Antibody substitutions against coenzyme PQQ synthesis protein D

The target is coenzyme PQQ synthesis protein D from Intestinibacter bartlettii: MWFNVIMKIKSGYIFRNIADQPMVIPVSDRIADFNGIISLNEAGAFLWRLLEPGAERDELISALLGEYDLSRTDAEKDVDDFIKILSERNVLENQ

The starting antibody Fv, numbered sequentially along each chain: VH: QVQLQQSRAELARPGASVKMSCKASGYTSTIYYMQWVKQRPGQALEWIGYILMALGIPKNNQKFKDKATLTADKSSSTAYMQLSSLTSDDSAVYYCARTDYRGHYWGQGTTLTVSS VL: DIVLTQSPAILSVTPGDSVSLSCRASQSVSERLHWYQQRSHESPRLLITYATTLASGIPSRFSGNGSGTDFTLNINSVETEDFGMYFCQQLSRGPRTFGGGTKLEIK

Here is the predicted structure of the unmutated complex.
Amino acid sequence: MWFNVIMKIKSGYIFRNIADQPMVIPVSDRIADFNGIISLNEAGAFLWRLLEPGAERDELISALLGEYDLSRTDAEKDVDDFIKILSERNVLENQ
Amino acid sequence: QVQLQQSRAELARPGASVKMSCKASGYTSTIYYMQWVKQRPGQALEWIGYILMALGIPKNNQKFKDKATLTADKSSSTAYMQLSSLTSDDSAVYYCARTDYRGHYWGQGTTLTVSS
Amino acid sequence: DIVLTQSPAILSVTPGDSVSLSCRASQSVSERLHWYQQRSHESPRLLITYATTLASGIPSRFSGNGSGTDFTLNINSVETEDFGMYFCQQLSRGPRTFGGGTKLEIK
Repeated sequence: MWFNVIMKIKSGYIFRNIADQPMVIPVSDRIADFNGIISLNEAGAFLWRLLEPGAERDELISALLGEYDLSRTDAEKDVDDFIKILSERNVLENQ
Repeated sequence: QVQLQQSRAELARPGASVKMSCKASGYTSTIYYMQWVKQRPGQALEWIGYILMALGIPKNNQKFKDKATLTADKSSSTAYMQLSSLTSDDSAVYYCARTDYRGHYWGQGTTLTVSS
Repeated sequence: DIVLTQSPAILSVTPGDSVSLSCRASQSVSERLHWYQQRSHESPRLLITYATTLASGIPSRFSGNGSGTDFTLNINSVETEDFGMYFCQQLSRGPRTFGGGTKLEIK
């Protein structure tokens, strides 16, 4: 049986635009488990903001298709690549 | 099971403003775009713009930038469109719609009549 | 703005005929094109997404093809409920313009 996984950013990360560069900065308890500041491109910042309260993979793909002039294949790849980076950095809550 | 319920028909005078609503039901997520579309009688559809409900970020057709203001209240799953400085050319049926991976949904339309 | 030109403007057919409706874009929209049906006095109904994908609940007699600038909606064996207006819409960034429509009417 198929079901959608909701992915959500862990608490303790602050999103900031610094000199027009989107960045994610760990605070509080996250300083110890973080590889430094994550710099995001514009699409990454868009996806990060959607992931903060929680989102499904297909919701993120649909949002990219609505925001940018992308093929479905490119949007799927961009979302999956982004999720992989976030998972490798341990910034997603386990669900 | 998603339904879009639009506000009732409006009768307005030239120069006035109206604000119409589109409420989505059957959902818990706000990660979708609500589109607004104008259709004058016997005419083609005109795209007014959309708003990303989760972030409240609108994108307007430049043709409508001074005419239509799109807003969202994500807590009630309701999108709003305000039309300002009304003229007889604004008399039309206005639809809200969303199309995403869950499906395709159009509201029933709100008729605006602008008469002097 | 991307202009979508639909042809023919009016298509008169007998139930059971198979037809093709054309939508041409003034510049490439890749695959980002939807097809809608609108019966008289009703809201539009999505038929085809992204040029070729049949929307949920739409009969298999409808199909779409094309990419770039030239798109076709096919109706195999027209039924009486299929008469009405058909619109294409492009979804490139910027205004998501609609075509002028093709009226499918009974001969």

All structures and outcomes here come from computational prediction, and none from an assay.

Heavy Tyr101 in CDR-H3 hydrogen-bonds to target Glu56 and rests on Asp58 and Glu59, while light Arg93 in CDR-L3 lies against target Asp69. What does heavy Y101K/light R93Y do?

Result: Predicted binding is much weaker than for the starting design, which remains the incumbent. No reliable pose emerges, and the two substitutions cannot be judged separately.

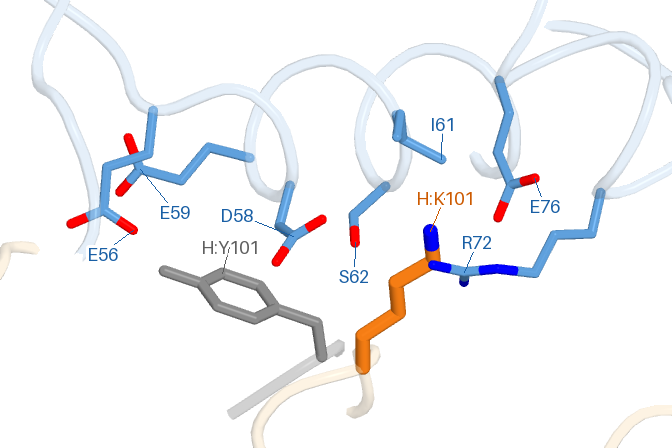
Heavy Y101K laid onto the earlier pose near target Glu56, Asp58 and Glu59, with the old side chain gray, the new one orange and target residues blue. The close-ups each come from a single predicted structure, whose polar contacts are dashed; the text counts only contacts that most of the models share.

Heavy Tyr33 in CDR-H1 covers target Ala63, Gly66 and Glu67, hydrogen-bonding to Ala63 and Glu67. How does heavy Y33S fare?

Result: It scores far below the incumbent, with no dependable placement. Serine is probably too small to replace the ring against this target helix.

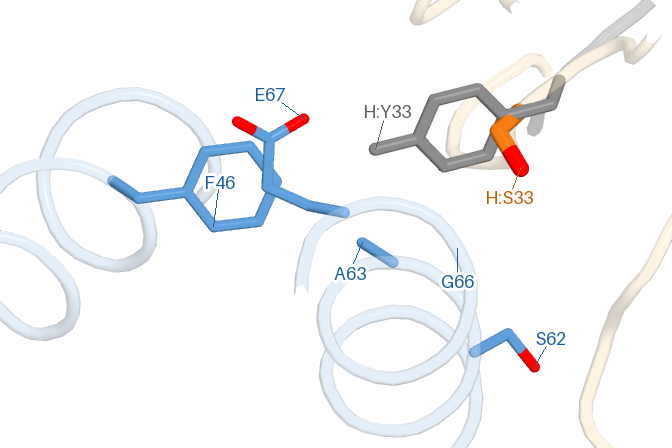
Heavy Y33S beside target Ala63, Gly66 and Glu67.

Heavy Ile31 in CDR-H1 contacts target Leu50, Ala55 and Glu59, and light Tyr50 in CDR-L2 grazes target Leu65. What follows from heavy I31V/light Y50F?

Result: The predicted effect is negative. Heavy Val31 loses target Ala55, while light Phe50 still grazes target Leu65. Valine's shorter reach is a plausible cause, though neither substitution is isolated.

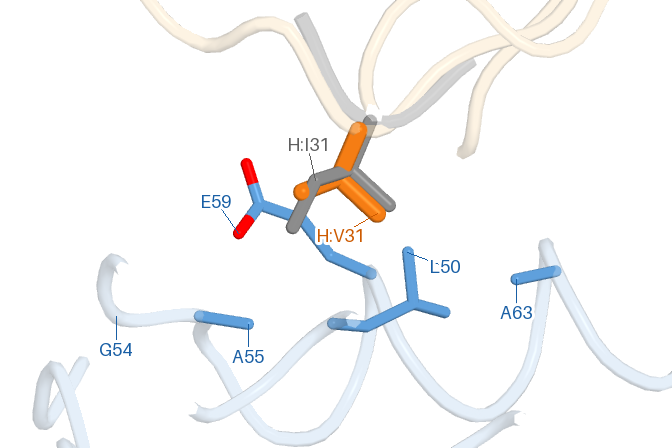
Heavy I31V near target Leu50, Ala55 and Glu59.

Heavy Ala54 in CDR-H2 only just reaches target Leu50. What happens with heavy A54I?

Result: Predicted binding is far weaker, and the complex cannot be modelled with confidence. There may be too little room for a branched side chain.

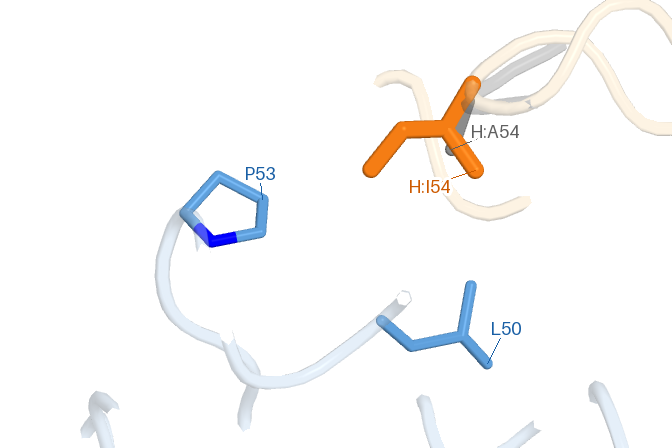
Heavy A54I beside target Leu50 and Pro53.

Heavy Leu55 in CDR-H2 nestles against target Phe46, Arg49 and Leu50. How does heavy L55W compare?

Result: The predicted effect is strongly negative, leaving no trustworthy pose. This helical patch likely accommodates leucine more easily than a broad, rigid indole.

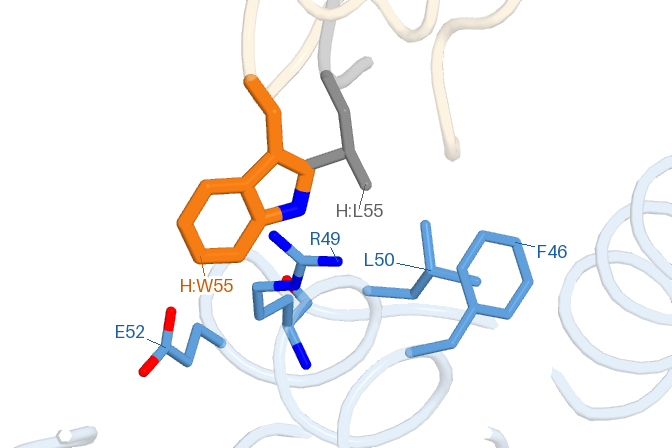
Heavy L55W near target Phe46, Arg49 and Leu50.

Heavy Tyr33 offers both packing and hydrogen bonds around target Ala63 and Glu67, and light Ser92 in CDR-L3 brushes target Asp69. What does heavy Y33F/light S92R do?

Result: Predicted binding is stronger, and this variant becomes the incumbent. Heavy Phe33 gives up the hydrogen bonds but keeps the packing, while light Arg92 lies against target Asp69 and forms a salt bridge. The ring seems to matter more than its hydroxyl, and the charge pair may help, but neither substitution can be credited alone.

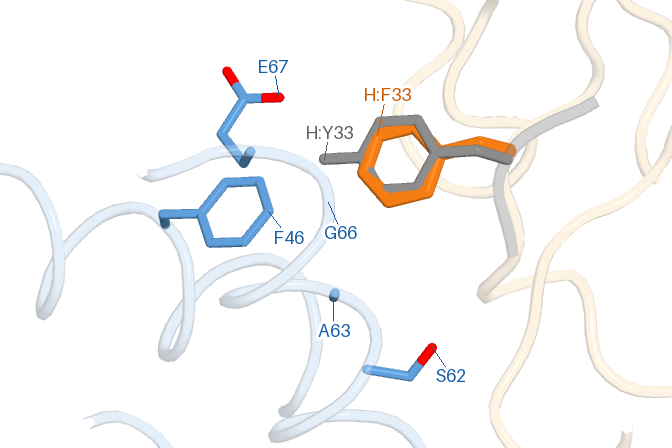
Heavy Y33F beside target Ala63, Gly66 and Glu67.

Heavy Leu52 in CDR-H2 leans on target Phe46, and light Arg92 now pairs with target Asp69. What comes of heavy L52F/light R92Y?

Result: The variant scores far below the incumbent and has no reliable pose. Crowding at target Phe46, loss of the salt bridge, or both could be responsible.

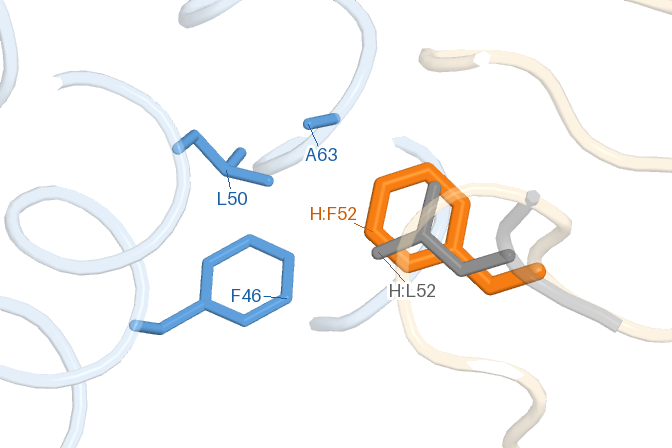
Heavy L52F near target Phe46, Leu50 and Ala63.

Heavy Tyr101 contacts target Glu56, Asp58 and Glu59, and in the incumbent its backbone hydrogen-bonds to target Ser62. What is the effect of heavy Y101H?

Result: The predicted effect is positive, and the substitution is carried forward. Histidine keeps the contacts with target Asp58, Glu59 and Ser62, while target Glu56 loses both its hydrogen bond here and a salt bridge with heavy Arg102. A compact polar ring may suit this acidic surface, but the contacts do not explain the gain.

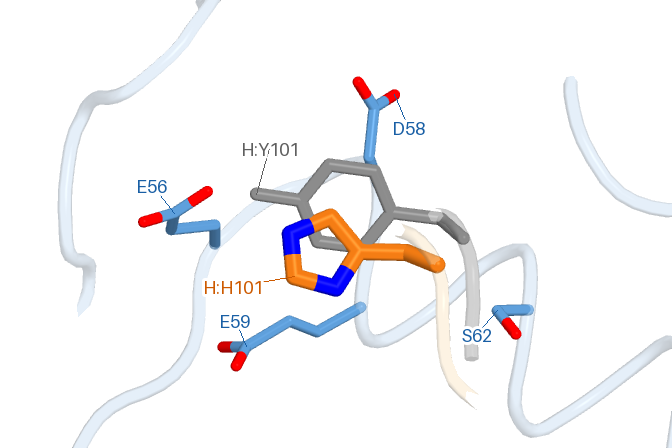
Heavy Y101H among target Glu56, Asp58, Glu59 and Ser62.

With heavy His101 resting on target Asp58 and Glu59, how does heavy H101L fare?

Result: Predicted binding is weaker, so histidine stays. Leucine shifts to target Ile61, Ser62, Leu65 and Arg72 and loses the backbone hydrogen bond. Heavy Arg102 gains salt bridges to target Glu56 and Glu59, but heavy Tyr50 loses its hydrogen bond to target Glu67. The new contacts apparently do not repay those displaced.

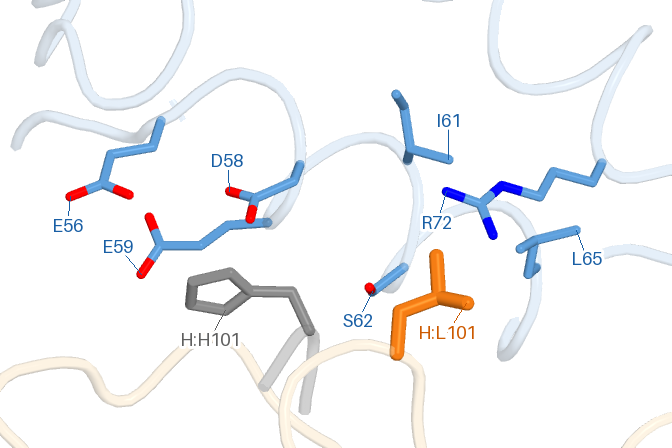
Heavy H101L with target Asp58, Glu59, Ile61, Ser62, Leu65 and Arg72.

Light Arg32 in CDR-L1 hydrogen-bonds to the backbone of target Leu65, Tyr68 and Leu70 and lies along Asp69. What does light R32W do?

Result: It scores far below the incumbent, and its placement is uncertain. Tryptophan probably cannot reproduce arginine's fan of hydrogen-bond donors.

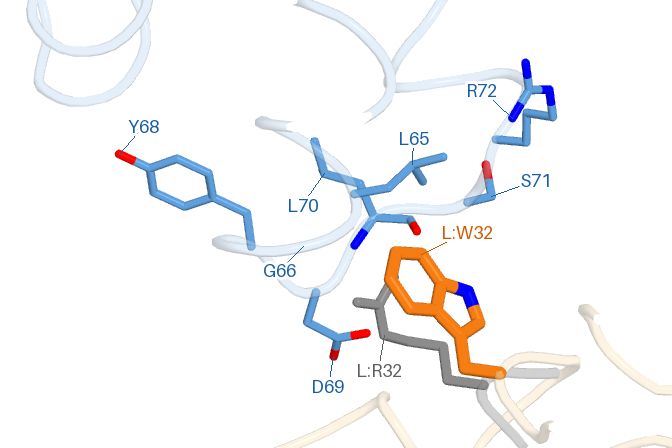
Light R32W laid onto the earlier pose near target Leu65, Tyr68, Asp69 and Leu70.

Heavy Pro58 in CDR-H2 makes no consistent contact with the target. What happens with heavy P58I?

Result: The variant scores above the incumbent and replaces it. Heavy Ile58 makes no lasting contact either, but neighbouring heavy Ile57 now meets target Phe46. Removing proline's backbone constraint may let the loop settle against that ring.

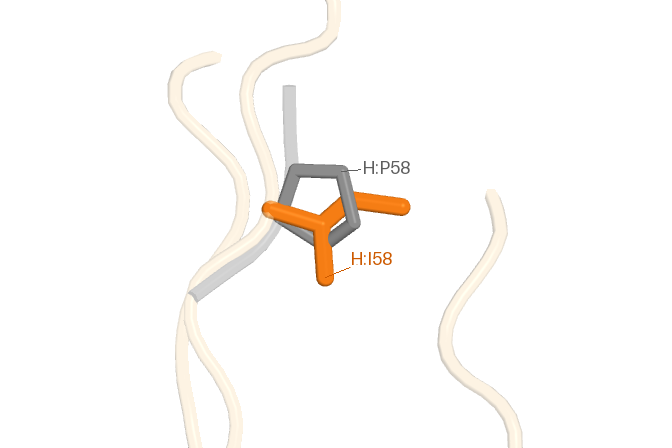
Heavy P58I, with no target residue close enough to draw.

Heavy Ser29 in CDR-H1 hydrogen-bonds to target Glu59. How does heavy S29N compare?

Result: Predicted binding is about the same, and serine is retained. Asparagine also bonds to target Glu59, suggesting that either small donor serves.

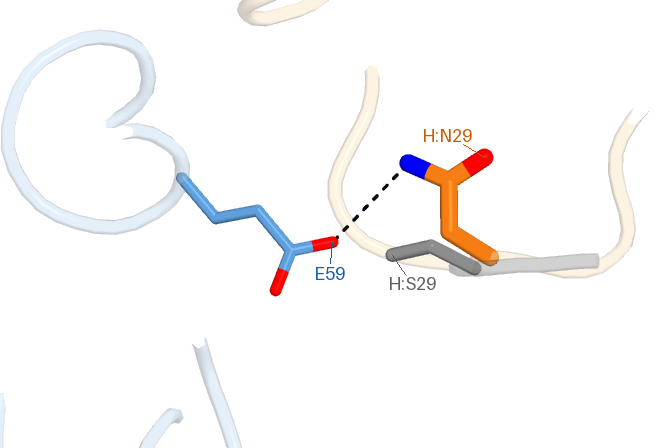
Heavy S29N beside target Glu59.

What if heavy S29Y replaces that same serine, the partner of target Glu59?

Result: The predicted effect is negative. Tyrosine loses the hydrogen bond and only skims target Glu56 and Glu59, while heavy Ile31 loses target Ala55. The ring probably holds the hydroxyl too far out.

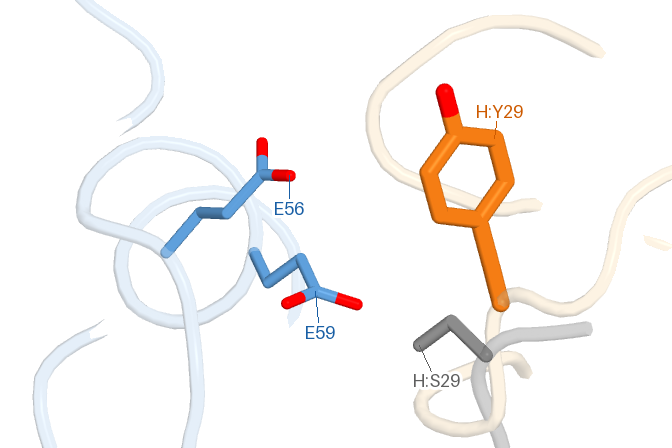
Heavy S29Y near target Glu56 and Glu59.

Light Arg32 still holds the backbone of target Leu65, Tyr68 and Leu70. What follows from light R32Y?

Result: Predicted binding is weaker. Tyrosine bonds to the backbone of target Leu70 and Ser71 but gives up Leu65, Tyr68 and Asp69. A single hydroxyl seems only a partial replacement for the charged guanidinium group.

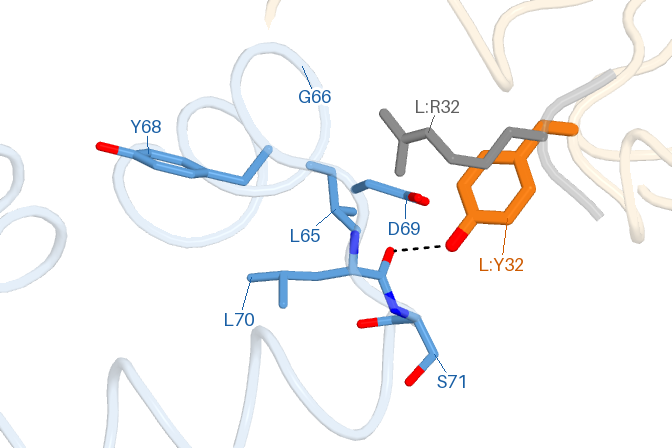
Light R32Y near target Leu65, Tyr68, Asp69, Leu70 and Ser71.

Light Arg96 in CDR-L3 hydrogen-bonds to the backbone of target Gly66. How does light R96V fare?

Result: It scores below the incumbent. Valine makes no sustained target contact, presumably because its side chain is short and lacks a donor.

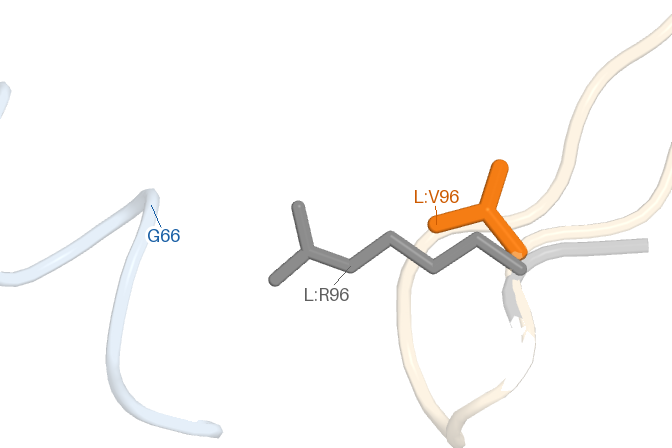
Light R96V near target Gly66.

Heavy Tyr27 in CDR-H1 has only glancing contact with target Glu56 and Glu59. What does heavy Y27F do?

Result: The predicted effect is roughly neutral, and the incumbent stands. Phenylalanine has no regular target contact, which suggests that the hydroxyl contributes little.

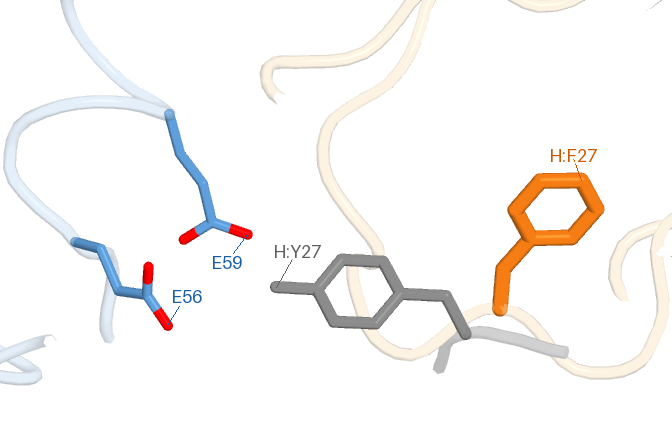
Heavy Y27F near target Glu56 and Glu59.

The best design overall carries heavy Y33F/P58I/Y101H and light S92R. Its interface is confidently modelled, and its predicted binding is much stronger than that of the starting design.

Its sequence is: VH: QVQLQQSRAELARPGASVKMSCKASGYTSTIYFMQWVKQRPGQALEWIGYILMALGIIKNNQKFKDKATLTADKSSSTAYMQLSSLTSDDSAVYYCARTDHRGHYWGQGTTLTVSS VL: DIVLTQSPAILSVTPGDSVSLSCRASQSVSERLHWYQQRSHESPRLLITYATTLASGIPSRFSGNGSGTDFTLNINSVETEDFGMYFCQQLRRGPRTFGGGTKLEIK

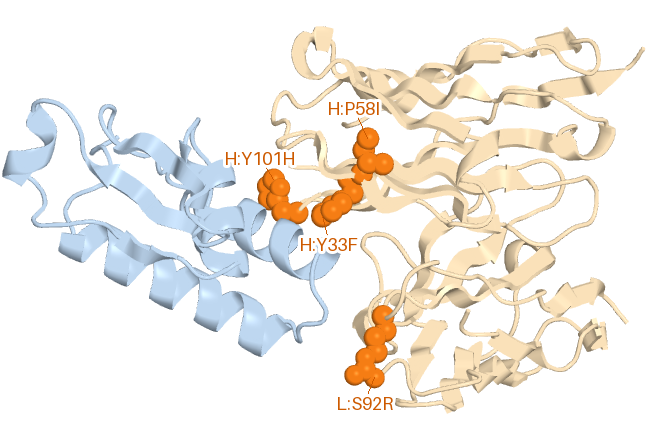
The whole final complex, with the target pale blue, the binder pale orange and the side chains that differ from the start as orange spheres.

On the heavy chain, the predictions favor closely fitted nonpolar side chains. Ile31, Leu52, Leu55 and Ile57 cover the patch around target Phe46 and Leu50, with isoleucine preferred to proline at heavy 58. Heavy 33 appears to need a ring over target Ala63, Gly66 and Glu67, but can do without a hydroxyl.

Around this packing, they favor donors and positive charges that meet the target's acids and exposed backbone. That means serine or asparagine at heavy 29 for target Glu59, histidine at heavy 101 beside target Asp58 and Glu59, and heavy Tyr50 and Lys59 for target Glu67. Arginines at light 32, 92 and 96 engage the target from Leu65 to Leu70.

The predictions disfavor isoleucine at heavy 54, large aromatics at heavy 29 and 55, leucine at heavy 101, and trading light Arg32 or Arg96 for side chains with fewer donors. Shortening heavy Ile31 or enlarging heavy Leu52 also looks risky, although that evidence comes only from paired substitutions.